Minibinder variants against a Nonomuraea anti-sigma factor antagonist

The target is an anti-sigma factor antagonist from Nonomuraea.

Target sequence: MSPPFGVRCRSLAAGALIVVSGELDATNVGRLESFISRERRRGRPLILDLAGLTFMDSMGLQVLLLVHADIRREGGTLHLAAVQDLPARILQLTGVWDALNIHADVTEAVAAVRDLEAGSKRLRS

Starting binder: GVEGAEEKLEELGSQAIAAKKAQDKAEIKKVFDQILAFFAQFEKENSPEDTKKIQAKTKDLLLDLAS

The two are predicted to dock like this:
Amino acid sequence: MSPPFGVRCRSLAAGALIVVSGELDATNVGRLESFISRERRRGRPLILDLAGLTFMDSMGLQVLLLVHADIRREGGTLHLAAVQDLPARILQLTGVWDALNIHADVTEAVAAVRDLEAGSKRLRS
Amino acid sequence: GVEGAEEKLEELGSQAIAAKKAQDKAEIKKVFDQILAFFAQFEKENSPEDTKKIQAKTKDLLLDLAS
């Protein structure tokens, strides 16, 4: 039995952490996009914890790139943590891995986000 | 070759732009699947240097489609 697709949000001081689990495909990419839009803060970093994401297809890839572009347009950054084997292969195959902020785990992603927020506060002062 | 791959990716890019304008989600998926399959095959048959060049074009195309 395939694990069900799921999304959950956890608050961070610098932004949002969204936990994604299951398989991401055409049947649920809209749910992910809507959830992110609702939970993220404009102009702030967003971390996706992908430790539980076991698979994604071409539509999953599309939605991640669309979210990346939207967040960047609004002055924020998208970070992917703990990318598993099958999702990693599609990101690596297409070369988009290098265009994304990918971290081994959530701890590293949080550290990177804290560094960006420290720089942003200096610019806004 | 590299020249043929660049032409194919330009053709797929044109198809993707048309599908995006039409808001045709099934066609967008079809073009994304074709891009992935094309590049996977190219990687199997070509040198790492040529693959890196075509990968860069593939990456740009996918990012453009998402923008």

All structures and binding effects described here are computed predictions, not measurements.

1. The binder replacement K59→R, in helix 3, comes out ahead in the prediction. Arginine lies against target G95 and V96 as lysine does, while binder I28 gains contact with target M59. The broader guanidinium group may cover this surface better while keeping the positive charge. This variant becomes the parent, the best design so far and the basis for the next round.

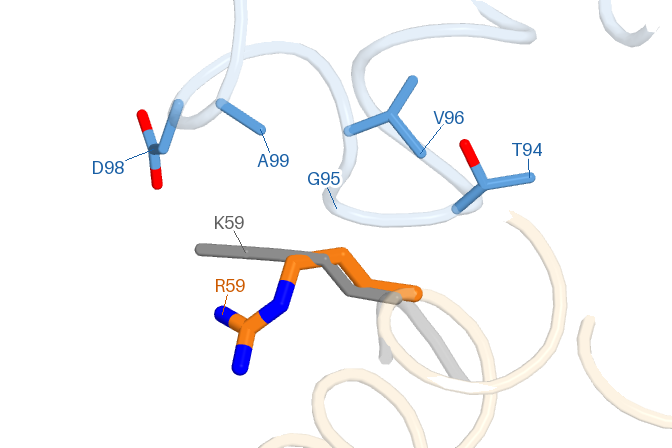
K59→R beside target G95, V96 and A99, with the old side chain gray, the new one orange and target residues blue. Dashes in these pictures mark polar contacts in a single prediction; the discussion ignores those that don't recur across predictions.

2. With R59→N, L62→I and A66→L together in helix 3, the modelled interface deteriorates sharply. In the parent, R59 meets target G95 and V96, L62 meets target T94, and A66 meets target L65. The variant cannot be placed reliably, so its contacts are unknown and no single replacement can be blamed.

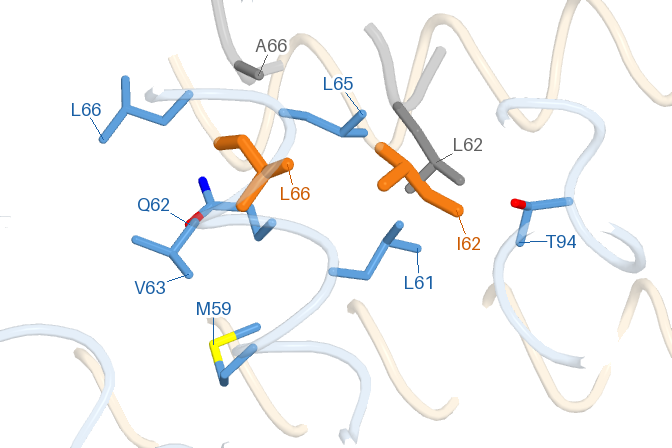
A66→L and L62→I overlaid on the parent's pose, near target Q62, L65, L66 and T94.

3. Q55→Y, in helix 3, comes out far behind in the prediction. The parent's glutamine hydrogen-bonds to the backbone of target Q92 and L93 and rests against T94 and G95, where a target helix gives way to a loop. No dependable pose emerges for the variant. A bulky, rigid ring probably cannot reproduce the amide's bonds there.

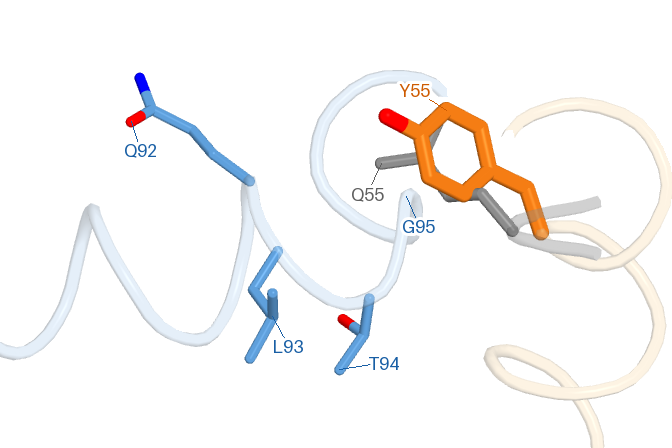
Q55→Y overlaid on the parent's pose, beside target Q92, L93, T94 and G95.

4. E7→K leaves the prediction essentially level. Neither side chain at this helix 1 position keeps in contact with the target, which probably explains why reversing the charge matters so little. The parent retains E7.

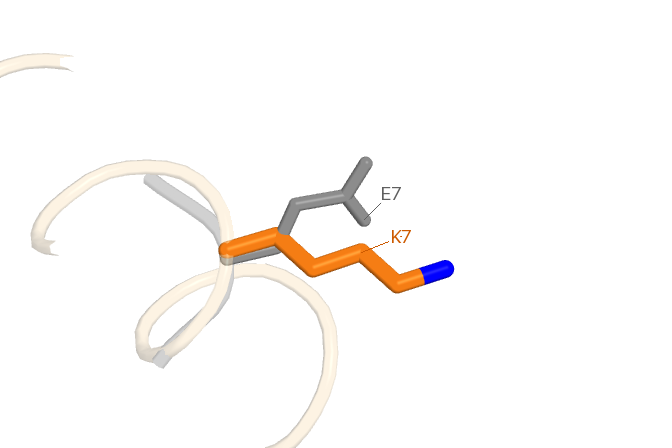
E7→K, with no target residue near enough to be drawn.

5. Pairing E43→S in helix 2 with R59→E puts the design far behind in the prediction. The parent's E43 only grazes target L93, whereas R59 lies against target G95 and V96. The charge reversal at 59 is thus the likelier cause, but the variant has no trustworthy pose and the two effects cannot be separated.

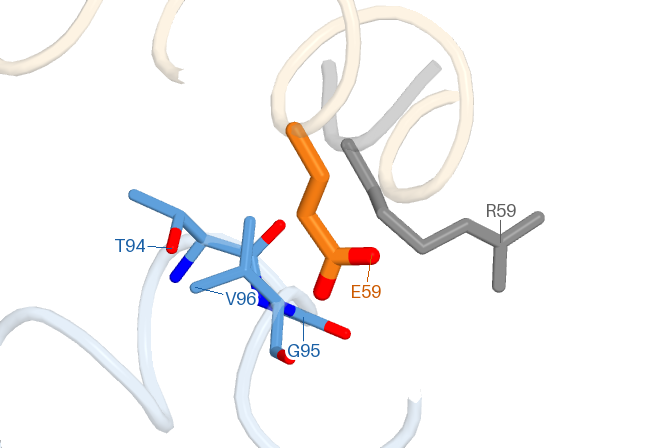
R59→E superimposed on the parent's pose, next to target T94, G95 and V96.

6. K29→R, Q55→N and A66→M together make the modelled interface deteriorate greatly. R29, in helix 2, keeps target M59 and trades A26 for Q62, while M66 reaches target Q62 and L66 as well as L65. Packing by binder I28, F32 and L36 also shifts. N55, a carbon shorter than glutamine, loses the hydrogen bonds to the target backbone and only brushes the surface. That loss plausibly outweighs the added contacts, although this round does not isolate it.

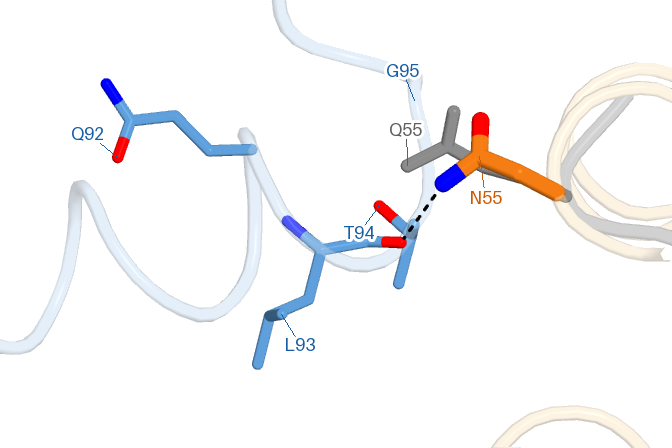
Q55→N beside target Q92, L93, T94 and G95.

7. R59→V alone comes out far behind in the prediction. Where arginine rests on target G95 and V96, the short, branched valine hardly reaches T94, G95 and A99. Binder K29 also leaves target A26, and a new salt bridge from binder E43 to target R89 does not compensate. Position 59 appears to need length, positive charge or both.

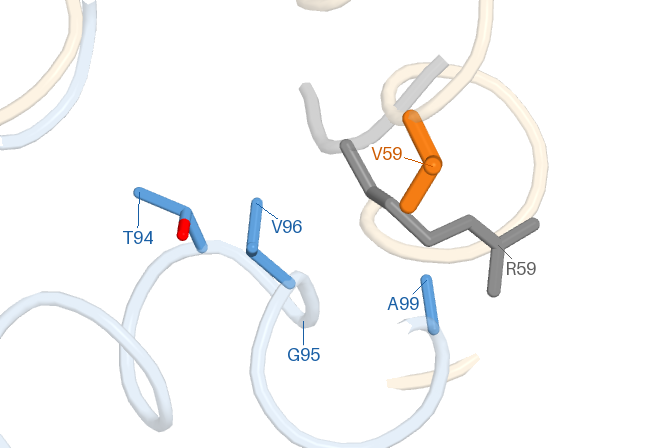
R59→V near target T94, G95, V96 and A99.

8. The replacement Q55→M causes a large deterioration in the modelled interface. Methionine has roughly glutamine's reach but no amide to bond with the backbone of target Q92 and L93, and the variant's placement is uncertain. Taken with tyrosine and asparagine, this suggests that the site needs both the amide and the length to deliver it.

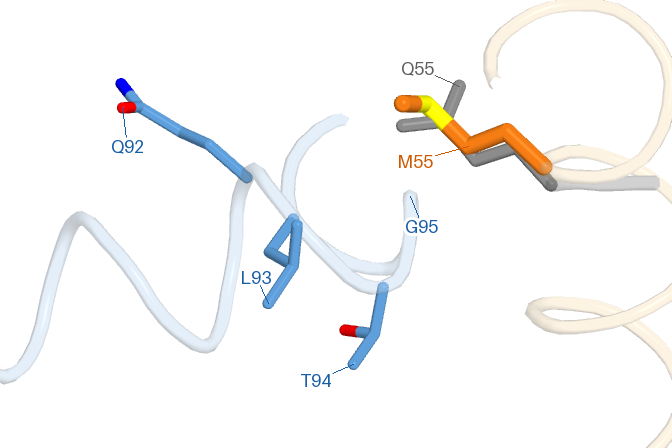
Q55→M overlaid on the parent's pose, near target Q92, L93, T94 and G95.

9. D33→Q, in helix 2, falls far behind in the prediction. Glutamine keeps aspartate's hydrogen bond to target S58, also bonds to Q62, and lies against S58 and M59. Nearby, binder I28 and F32 lose target M59 and binder K29 loses target A26, while F32 and L36 find new target contacts. The lost negative charge or the rearranged packing may be responsible; the contacts do not settle which.

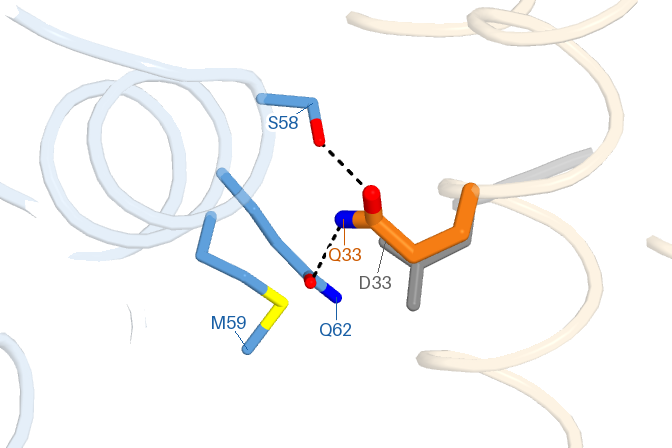
D33→Q near target S58, M59 and Q62, with the parent laid onto the variant's pose.

10. When I28→T, D33→L and R59→H are combined, the modelled interface deteriorates severely. The parent uses I28 to touch target M59, D33 to bond to target S58, and R59 to cover target G95 and V96. A leucine side chain cannot form that hydrogen bond, but with simultaneous changes and no reliable pose, the cause remains open.

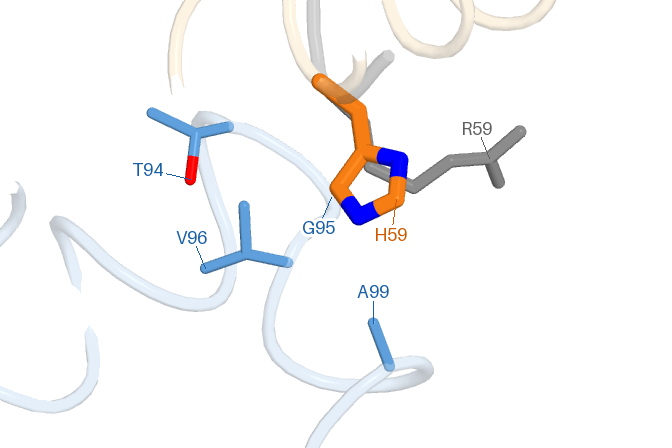
R59→H superimposed on the parent's pose, beside target T94, G95, V96 and A99.

11. I28→W, K29→I and F39→L, all in helix 2, come out ahead in the prediction. Position 28 moves from target M59 to Q62, where tryptophan both packs and hydrogen-bonds. I29 keeps target M59 but not A26, and L39 touches target T94 as well as L93. Binder F32 shifts from target M59 and Q62 to S58 and L61, binder E43 forms a salt bridge with target R89, and binder Q55 loses its packing against target T94. The gain belongs to the set, which becomes the parent.

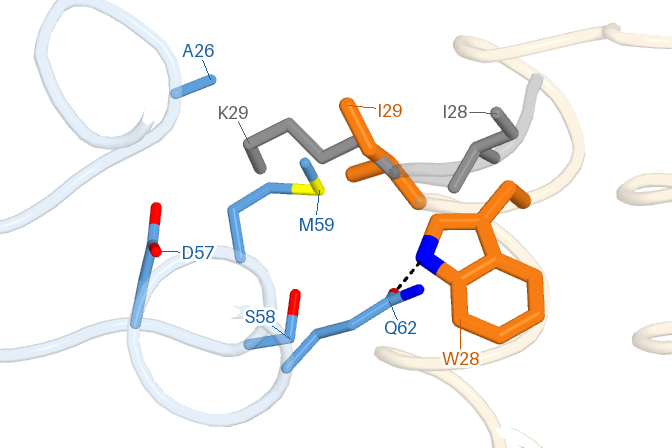
K29→I and I28→W near target A26, S58, M59 and Q62.

12. L63→D, in helix 3, lands far behind in the prediction. Leucine only skims target L65, H68 and A99; aspartate holds no lasting contact, and binder L36 loses target I90. Such light contacts hardly explain so large a drop. A charge beside a largely nonpolar patch may be costly, or aspartate may weaken the helix.

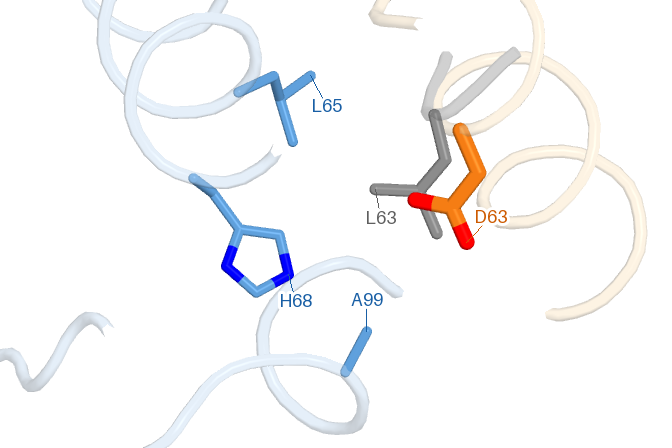
L63→D near target L65, H68 and A99.

13. With F32→D in helix 2, the modelled interface is about unchanged. The ring's packing against target S58 and L61 gives way to a hydrogen bond with target Q62, while binder W28 loses its own bond to that residue. Gains and losses may roughly cancel. The parent keeps F32.

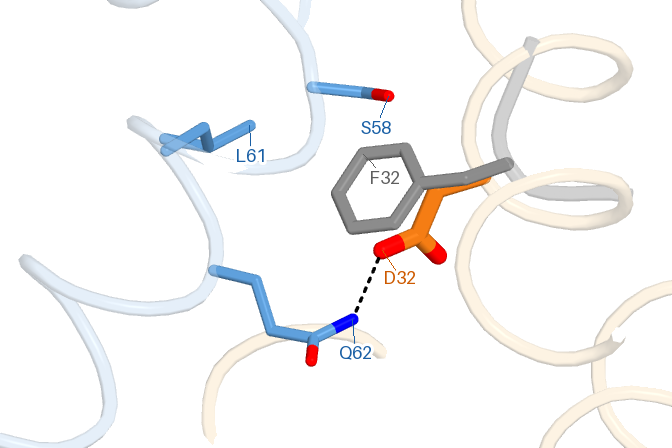
F32→D beside target S58, L61 and Q62.

14. W28→I together with L65→Y improves the modelled interface. Isoleucine gives up tryptophan's hydrogen bond but touches both target M59 and Q62. In helix 3, binder L65 has no stable target contact, whereas Y65 rests against target Q62 and hydrogen-bonds to it. Binder F32 leaves target S58 and gains target M59, Q62 and L65. Tyrosine may take over the polar role while isoleucine restores nonpolar packing, though neither is tested alone. Both pass into the parent.

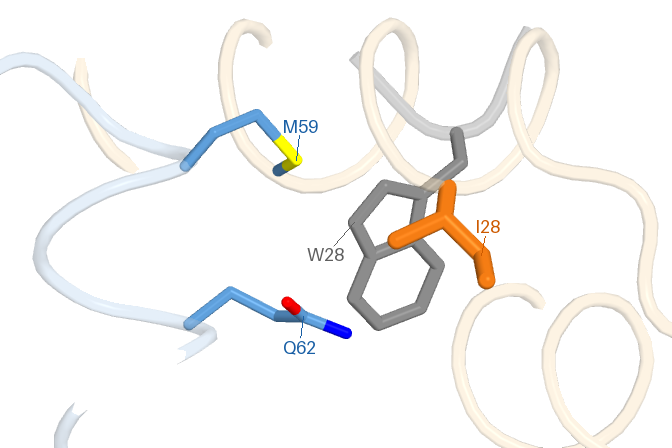
W28→I next to target M59 and Q62.

15. K53→A runs about even with the parent in the prediction. Neither lysine nor alanine at this helix 3 position engages the target consistently, so the side chain seems to contribute little. The replacement is not kept.

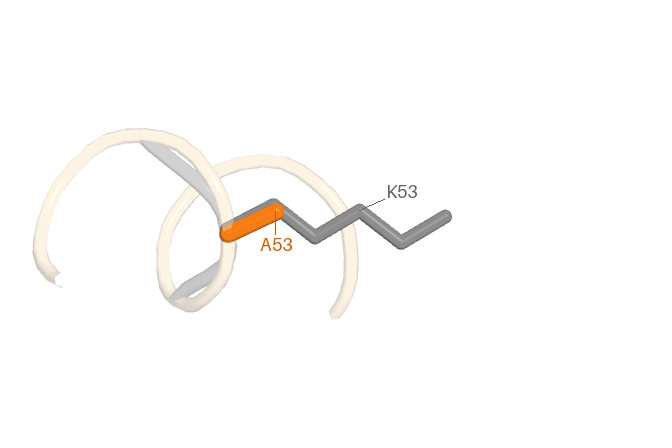
K53→A, with no target residue within drawing distance.

16. I29→D makes no appreciable difference to the modelled interface. Aspartate touches target M59 as isoleucine does, and binder F32 regains target S58. Position 29 apparently does not require a hydrophobic side chain. The parent keeps I29.

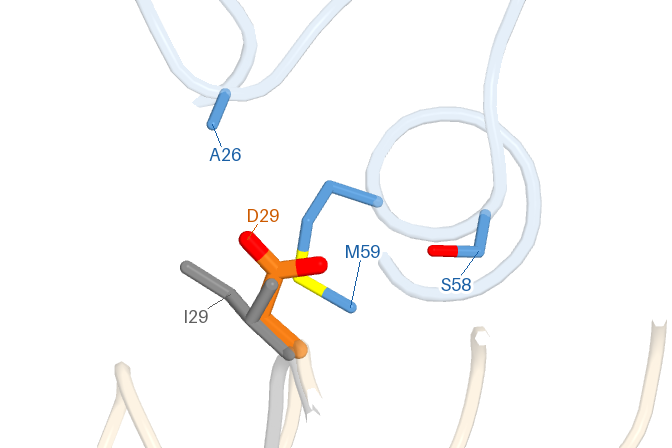
I29→D near target A26, S58 and M59.

The best design overall is the parent from round 14, which comes out far ahead of the start in the prediction and has a confidently modelled interface. It carries K29→I, F39→L, K59→R and L65→Y.

Final binder: GVEGAEEKLEELGSQAIAAKKAQDKAEIIKVFDQILAFLAQFEKENSPEDTKKIQAKTRDLLLDYAS

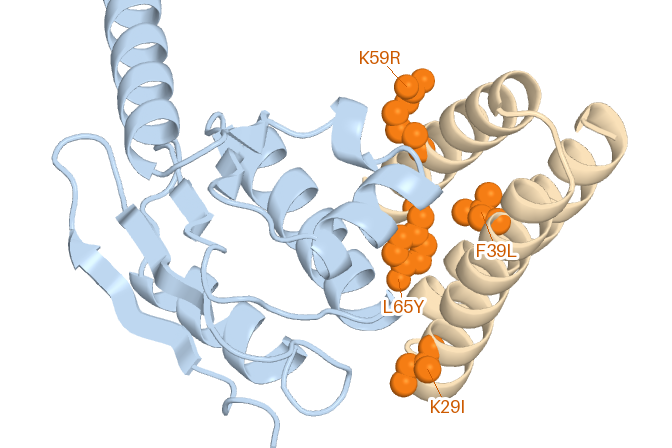
The final complex, with the target pale blue, the binder pale orange and side chains that differ from the start shown as orange spheres.

Along the target's Q92 to A99 stretch, the predictions favor glutamine at binder position 55, bonding to the backbone of target Q92 and L93, and a long, positive side chain at 59, with arginine ahead of lysine. In the final model, R59 covers target G95 and A99, and its backbone bonds to that of target T94. Binder L36, L39, T58, L62, L63 and A66 supply mostly nonpolar packing around this region, although only L63 is tested alone.

At the target's S58 to Q62 patch, the predictions favor aspartate at binder position 33 for target S58, and the pairing of nonpolar I28 against target M59 with hydrogen-bonding Y65 against target Q62. Binder positions 29 and 32 touch this patch yet each tolerates aspartate, and the replacements at 7 and 53, away from the interface, change little.

The predictions disfavor tyrosine or methionine at binder position 55, valine at 59, glutamine at 33 and aspartate at 63. Asparagine at 55, leucine at 33, and asparagine, glutamate or histidine at 59 are also suspect, but appear only in combinations. Variants that disturb D33, Q55 or R59 fall behind in the prediction even when they add contacts elsewhere.